The starting design is a 63-residue minibinder that lays its second and third helices against glutathione-specific gamma-glutamylcyclotransferase from Alphaproteobacteria.

Target sequence: MTQPLPAGLLDPDGDLYVFGYGSLIWKPGFAYAARHPALLRGFHRRFCLWSREYRGTPDCPGLVLGLDRGGACRGVAFRVPASAAPEVLAYLDAREMISDHYQRRRLPVRLLDQGVVRQAVTFVANRQGQAYCREMTPEQAAAAIALGRGRMGPNREYLLNTVTHLRRLGVHDAALNRIAALLPAGPTD

Starting binder sequence: MTPDEREYLALLEELSRRHPGKAENFRRIMARPFSPGVRAAYIRTLIRFIRLILERRREEGAI

The two are predicted to dock like this:
Amino acid sequence: MTQPLPAGLLDPDGDLYVFGYGSLIWKPGFAYAARHPALLRGFHRRFCLWSREYRGTPDCPGLVLGLDRGGACRGVAFRVPASAAPEVLAYLDAREMISDHYQRRRLPVRLLDQGVVRQAVTFVANRQGQAYCREMTPEQAAAAIALGRGRMGPNREYLLNTVTHLRRLGVHDAALNRIAALLPAGPTD
Amino acid sequence: MTPDEREYLALLEELSRRHPGKAENFRRIMARPFSPGVRAAYIRTLIRFIRLILERRREEGAI
């Protein structure tokens, strides 16, 4: 049975859950009633998407995060009341579906502070899209991130804000930390 | 047609001329089934985003 959005995306109790794993953690851009540390299984956080507008340019592309198949990902689940869900979904769709970088999915996440599973809206990498990068070494990622700068600012800001906020959650993402450690020691940003 | 729907379509037409790929993605978003209230919320939101794009102002662009 097909239901109109967002009714088809709401939790059975009427609220919308949104799983953030990158910039949504530190810049959600929408109002929410609660946030929970959360675990998504089956996907991991990875710099797997070339950014040619927001964190880089066509001539000097940067990298942004996506959820790629395999493993698990610790992030944040935001609870949005049903009354606000239409505006939040519209915002997320406009923010993230404007390009072919992501596919919106509804996936189970475990709320680590409550021990329950909720179906959450999130955005996985579009492995069939032109921005998707299947192979990327930490050195290649660090080089691209060090040079990338786009409409939203330096790519290194994206990485470092994400790492900082993950650390505040008690999440130590080894891959991101490795990339951050490889950033060239510039004139202090 | 509501005033917001009229404005959205006019902005979408201009967006299509300058950024056809983005306009196509917004059309795909709005092709999905919506209740009237949800559709209105999407239209208001997309108007705002299209204006930001056309004015070359800062916008969100990654998760």

The two binder helices cover the target's helical stretch from P86 to I98, while the binder's tail runs past target R151 into a pocket lined by target Y21, L24, E96 and Y102. All structures and changes in binding here are computed, not measured. Each trial makes replacements in the working design, the best binder so far, and is compared with it.

Binder K22 forms a salt bridge with target E53 and touches I98, while binder F49 rests against target Y91, A94 and R95. Say we engineer K22->Q/F49->Y into the binder. Gain, loss, or no real change in binding?

Prediction: A large loss. The variant cannot be placed reliably on the target. Removing the charge or adding a hydroxyl at a packed site could be responsible, but the two are not separated.

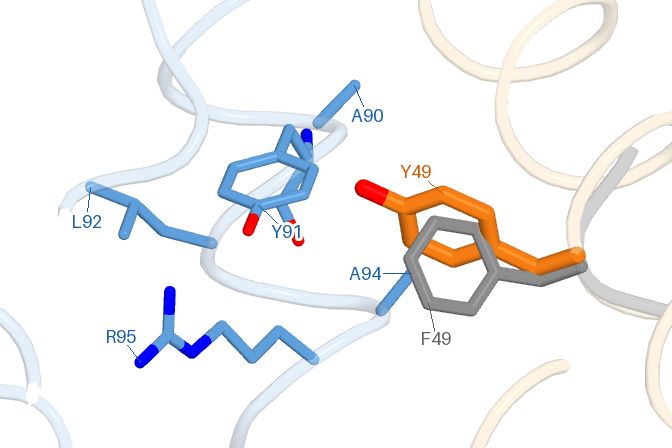
F49->Y is overlaid on the earlier pose near target Y91, A94 and R95, with the old side chain gray, the new one orange and target residues blue. Throughout, dashed lines are the polar contacts of just the one model drawn; only those that persist from model to model count as bonds in the text.

Binder N25, in helix 2, lies against target I98 and hydrogen-bonds to its backbone. May I ask whether N25->Y is bad news for binding?

Prediction: Yes, very bad news. No dependable bound arrangement emerges. A rigid aromatic ring may be too bulky this close to the target's backbone.

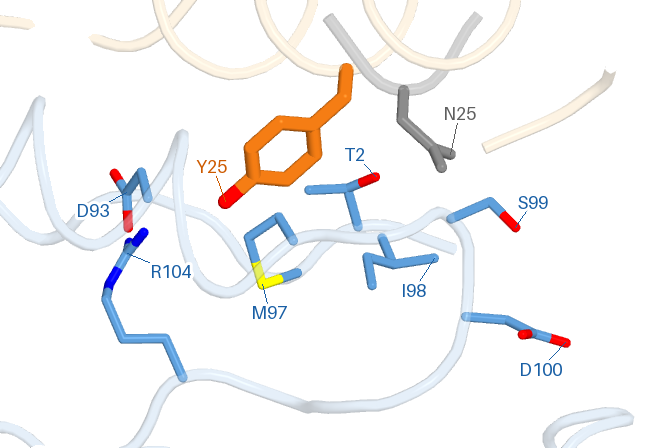
N25->Y is shown with target M97, I98 and S99.

Binder K22 and N25 both touch target I98, with K22 also pairing with target E53. Binder E60 forms a salt bridge with target R95. How does K22->I/N25->Y/E60->Q stack up against the working design on binding?

Prediction: Far behind it, again without a trustworthy pose. N25->Y could explain the fall by itself, so little can be said about the other replacements.

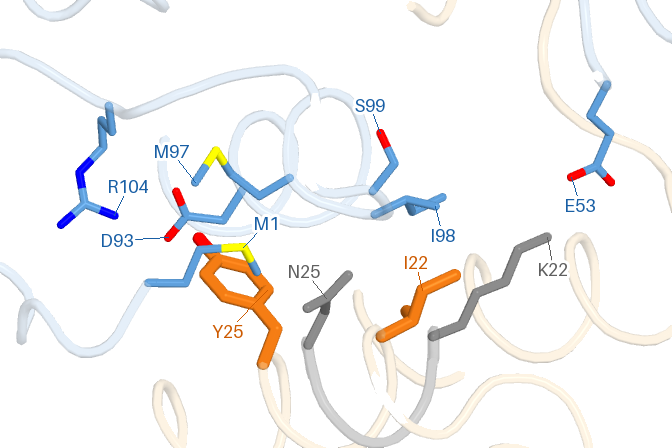
N25->Y and K22->I are shown with target E53, M97 and I98.

Binder G61, in the tail, only grazes target Y54, R95 and E96. Is G61->W worth making?

Prediction: Not for binding, as no real change is expected. The tryptophan lies against target Y54, R95, I98 and M152, but the extra contact brings no evident benefit. The glycine stays.

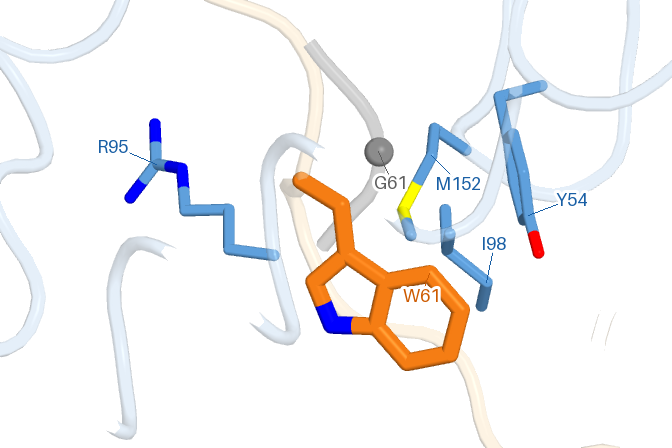
G61->W is shown among target Y54, R95, I98 and M152.

Binder R32, in the loop between helices 2 and 3, forms a salt bridge with target D93 and lies near the positive target R104. Say we introduce R32->Q. Does binding rise, fall or hold?

Prediction: It rises by a large margin. Q32 hydrogen-bonds to target R104, and binder I29 gains contact with target M97. A neutral amide probably relieves repulsion between the arginines, outweighing the lost salt bridge. This becomes the working design.

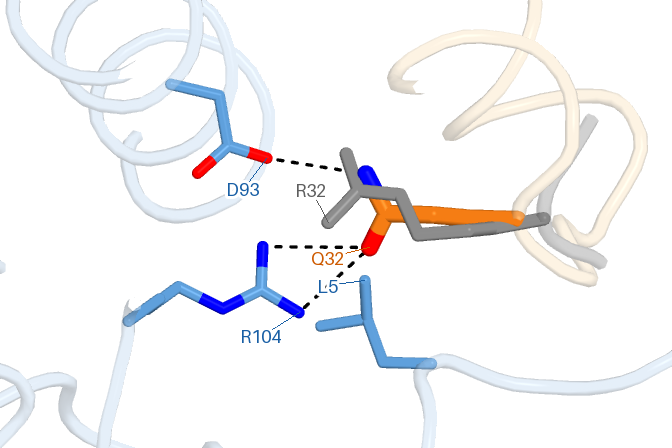
R32->Q is shown with target L5, D93 and R104.

Binder A41, in helix 3, sits against target P86 and E87. Would A41->I be bad news for binding?

Prediction: No, it is good news. I41 meets the same residues, and binder F34 picks up target P6. The larger nonpolar side chain plausibly covers the start of the target helix more fully. I41 is carried forward.

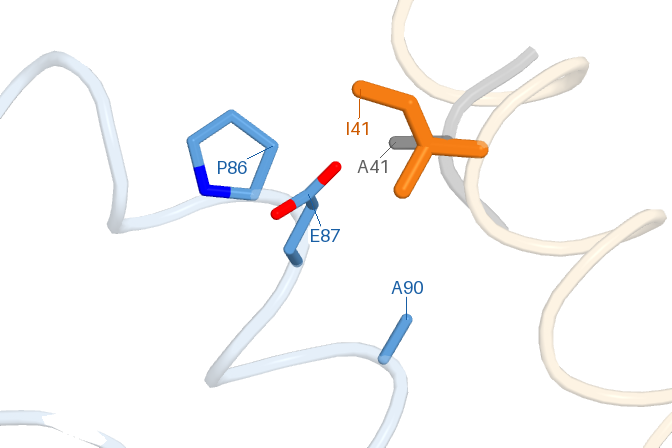
A41->I is shown beside target P86, E87 and A90.

In the working design's model the tail now sits differently, with binder E59 hydrogen-bonding to target Y54 and binder I63 leaning on the same tyrosine. How does E59->P/I63->V compare on binding?

Prediction: Roughly level. P59 rests on target Y54, and V63 reaches target Y21, E96 and Y102, while binder F34 leaves target P6. The gains and losses may cancel, and neither replacement is kept.

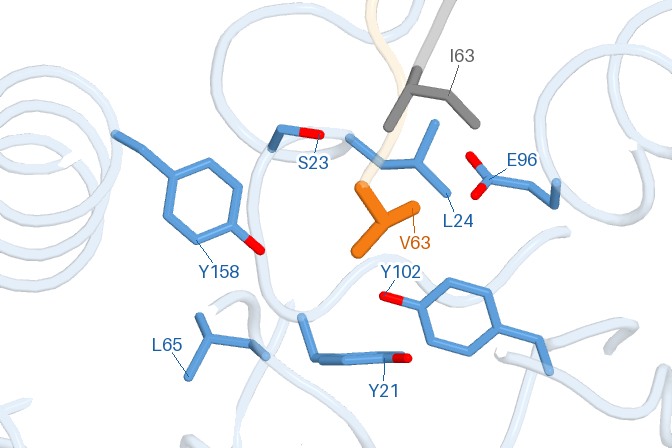
I63->V is shown near target Y21, E96 and Y102, with the old binder overlaid on the new pose.

Binder R56, in the tail, has no lasting target partner, and binder I63 still leans on target Y54. Consider R56->G/I63->A. Worth it?

Prediction: Probably yes, since a gain in binding is expected. A63 tucks against target Y21 and Y102, and its backbone hydrogen-bonds to target E96 and the backbones of target G22, S23 and L24. The G56 backbone bonds to target R151. A flexible glycine and a small final residue may together help the tail settle into the pocket. Both join the working design.

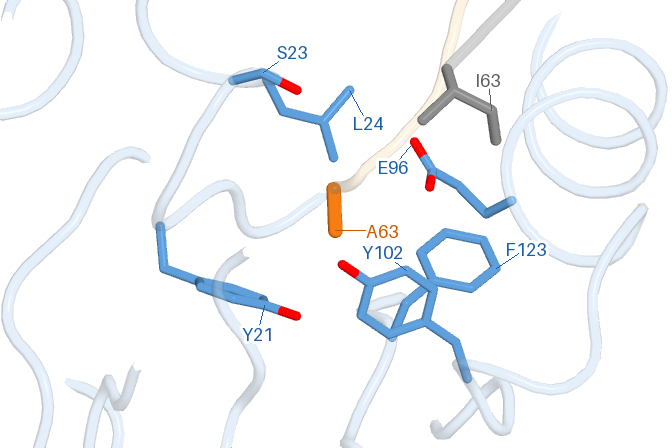
I63->A is shown near target Y21, S23, L24 and Y102, with the old binder overlaid on the new pose.

Binder N25 retains its hydrogen bond to the backbone of target I98, while binder F34, in the connecting loop, now has no consistent contact. Suppose we make N25->M/F34->L. Gain, loss, or no real change in binding?

Prediction: No real change, so neither is kept. M25 lies along target M97, I98 and S99, L34 finds no partner, and binder R28 loses a salt bridge to target D100. The hydrogen bond at position 25 seems dispensable when a flexible side chain supplies packing instead.

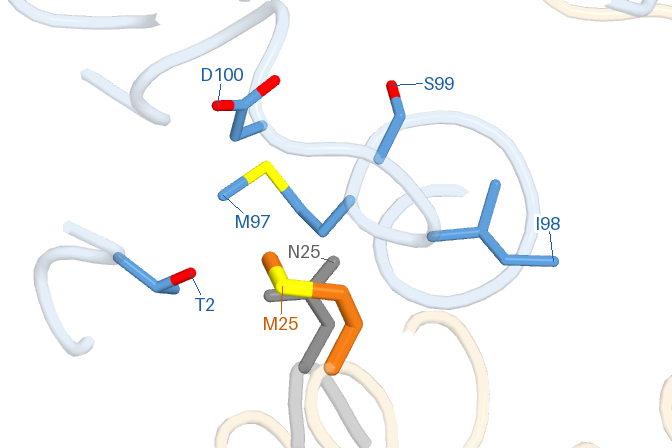
N25->M is shown with target M97, I98 and S99.

Binder F26, in helix 2, touches target I98. Binder R58 contacts target R151 and M152, and binder E60 lies against target K27 and R95. May I ask whether F26->V/R58->D/E60->L spells trouble for binding?

Prediction: No, binding improves. V26 still touches target I98, D58 forms a salt bridge with target R151 and a hydrogen bond with Y54, and L60 covers target Y54 and I98. Opposite charges and added nonpolar packing probably outweigh placing D58 near the negative target E53, though no single replacement can take the credit. All three are carried forward.

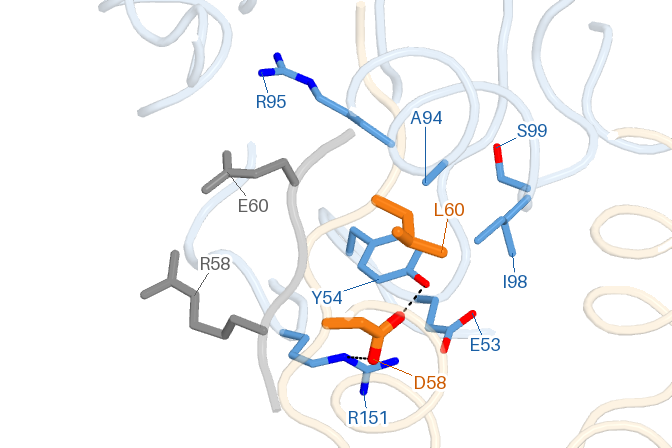
E60->L and R58->D are shown near target E53, Y54, I98 and R151, with the old binder overlaid on the new pose.

Binder L46, in helix 3, only brushes target A94 and I98. How does L46->V measure up to the working design on binding?

Prediction: About even. V46 makes no persistent target contact, and there is probably little to lose here. The leucine remains.

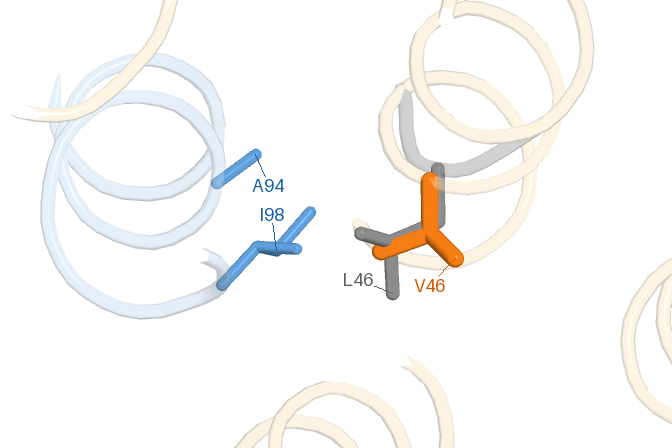
L46->V is shown with target A94 and I98.

Binder N25 bonds to the backbone of target I98. In helix 3, binder Y42 and T45 both press on target A90, and Y42 hydrogen-bonds to target D93. Is N25->I/Y42->F/T45->W worth making?

Prediction: Probably not, as binding is expected to fall steeply. No reliable pose is found. Phenylalanine lacks the bonding hydroxyl, tryptophan may crowd the target helix, and branched isoleucine may fit poorly, but their shares are unknown.

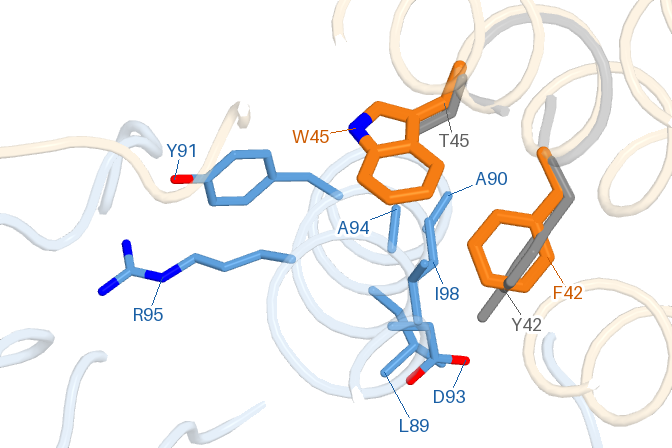
Y42->F and T45->W are overlaid on the earlier pose near target A90, Y91 and D93.

Binder A62 touches target V64 and Y158, binder A63 touches target Y21 and Y102, and both hydrogen-bond to the pocket through their backbones. Say we build A62->G/A63->V. Is binding stronger, weaker or much the same?

Prediction: Much the same. G62 gives up its packing, while V63 adds target L24, E96 and F123 to its own. Most backbone bonding persists, which may matter more than either side chain. Both alanines stay.

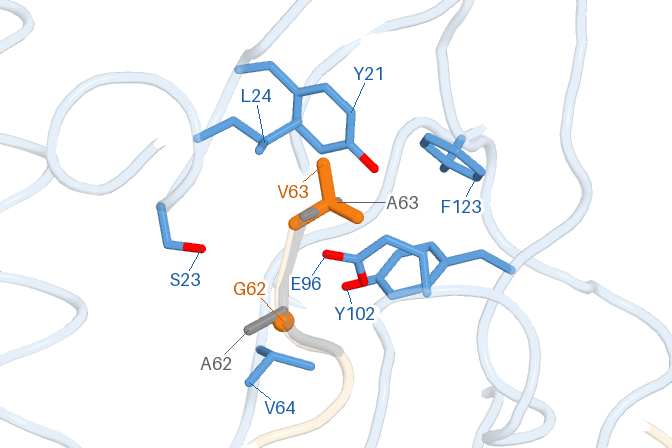
A63->V and A62->G are shown with target Y21, L24, V64 and F123.

Binder F49 spans target Y91, A94 and R95, and binder D58 engages target R151 and Y54 close to E53. Would F49->L/D58->Y be bad news for binding?

Prediction: Yes, it is bad news. L49 reaches only target A94. Y58 hydrogen-bonds to target E53 and touches R151, but the salt bridge is gone, as are the bonds from binder positions 22 and 58 to target Y54. Losing this polar network is a plausible cause, though reduced packing may contribute.

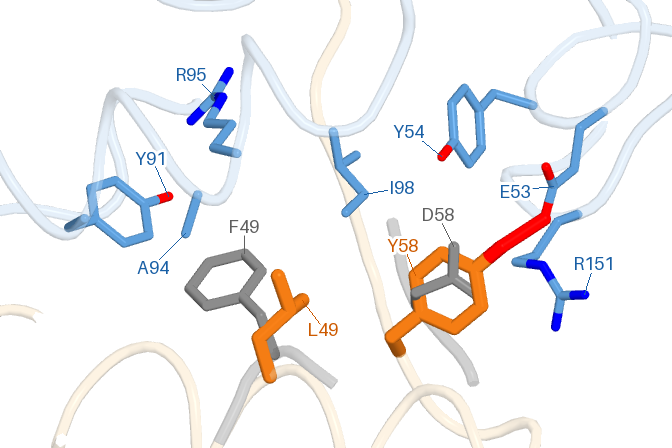
D58->Y and F49->L are shown with target E53, Y54, A94 and R151.

In the connecting loop, binder F34 again touches target P6, and binder S35 hydrogen-bonds to target Q3 and rests on P4. Where does F34->W/S35->Q stand against the working design on binding?

Prediction: Roughly level, and it is not adopted. W34 meets target L89, Q35 has no regular partner, and binder Q32 loses its bonds to target D93 and R104. New packing may offset those losses. The result also fits the idea that Q32 helps mainly by removing a positive charge.

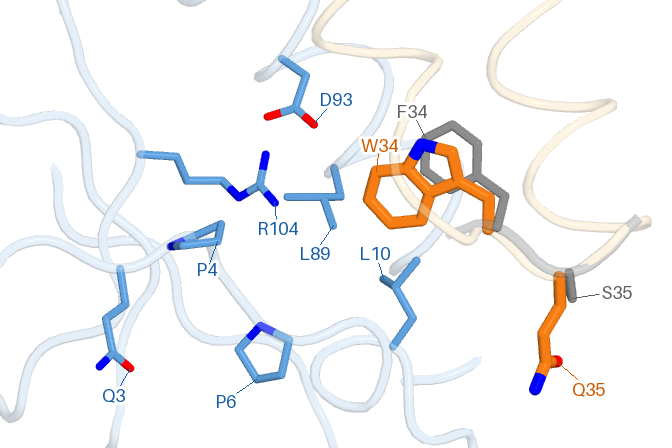
F34->W and S35->Q are shown with target Q3, P4, P6 and L89.

Binder F49 lies across target Y91, A94 and R95, and binder A62 sits against target V64 and Y158. Consider F49->M/A62->L. Worth it?

Prediction: Not for binding, which is expected to hold steady. M49 touches only target A94, while L62 meets target M152 and keeps its backbone bonds. Leucine at 49 sheds the same contacts, so either they are not decisive or L62 compensates. The working design is unchanged.

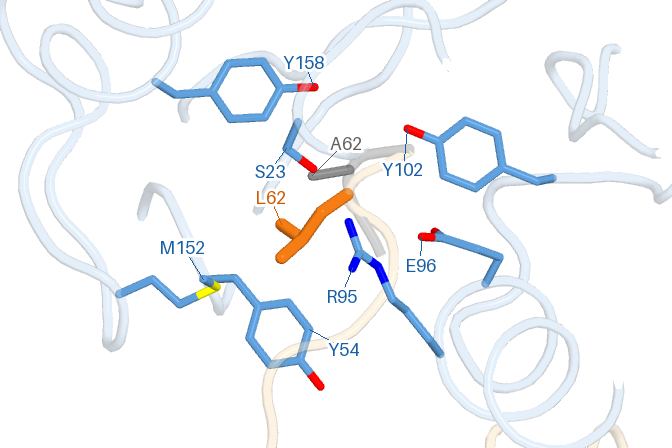
A62->L is shown with target S23, E96, M152 and Y158.

Binder N25 bonds to target I98, binder I29 in helix 2 rests on target D93 and M97, and binder F49 covers target Y91, A94 and R95. Say we engineer N25->V/I29->T/F49->Y. Gain, loss, or no real change in binding?

Prediction: A large loss. V25 touches target M97 and I98 without the hydrogen bond, T29 scarcely reaches target D93, and Y49 shifts from target Y91 toward I98. Binder L60 loses target I98, and binder G61 loses a backbone bond to target R95. The tyrosine may displace the tail while threonine weakens helix packing, but neither effect is isolated.

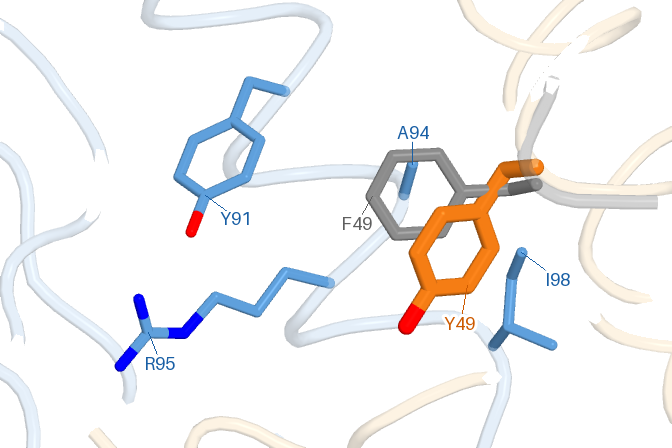
F49->Y is shown with target Y91, A94, R95 and I98.

The best design overall carries F26->V/R32->Q/A41->I/R56->G/R58->D/E60->L/I63->A. Its interface is modelled with confidence, and its predicted binding is far better than that of the start.

Final binder sequence: MTPDEREYLALLEELSRRHPGKAENVRRIMAQPFSPGVRAIYIRTLIRFIRLILEGRDELGAA

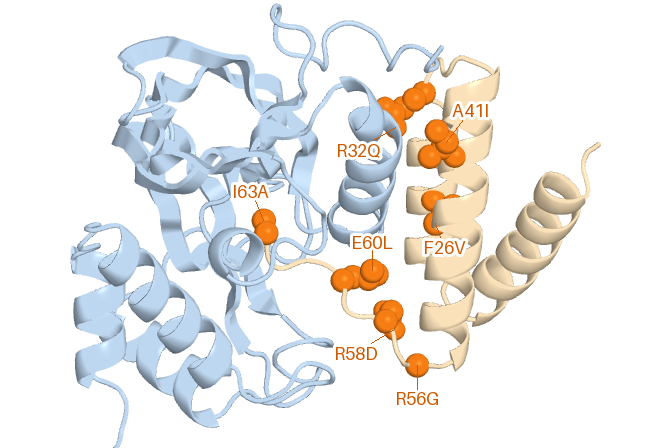
The final complex shows the target in pale blue and the binder in pale orange, with side chains that differ from the start as orange spheres.

Along the target's helical stretch, the predictions favor a neutral polar side chain at binder position 32, beside target R104, and a larger nonpolar one at 41, over target P86 and E87. Both preferences rest on single replacements. Binder K22, N25, V26, I29, Y42, T45 and F49 carry most of the remaining helical interface, combining packing from target A90 to I98 with polar links to target E53, D93 and the I98 backbone.

In the tail, where the gains come from combined replacements, the predictions favor glycine at 56, an acidic residue at 58 facing target R151, a nonpolar residue at 60 against target Y54 and I98, and a small residue at 63 whose backbone can pair with target G22 through L24. Extra bulk at binder positions 34, 61 or 62 shows no predicted benefit in the variants tried.

The clearest things to avoid are tyrosine at binder position 25 and arginine at 32. Tyrosine at 49 or 58, tryptophan at 45, phenylalanine at 42, threonine at 29, isoleucine or valine at 25, and removal of the charge at 22 also deserve caution, although their predicted losses occur only alongside other replacements.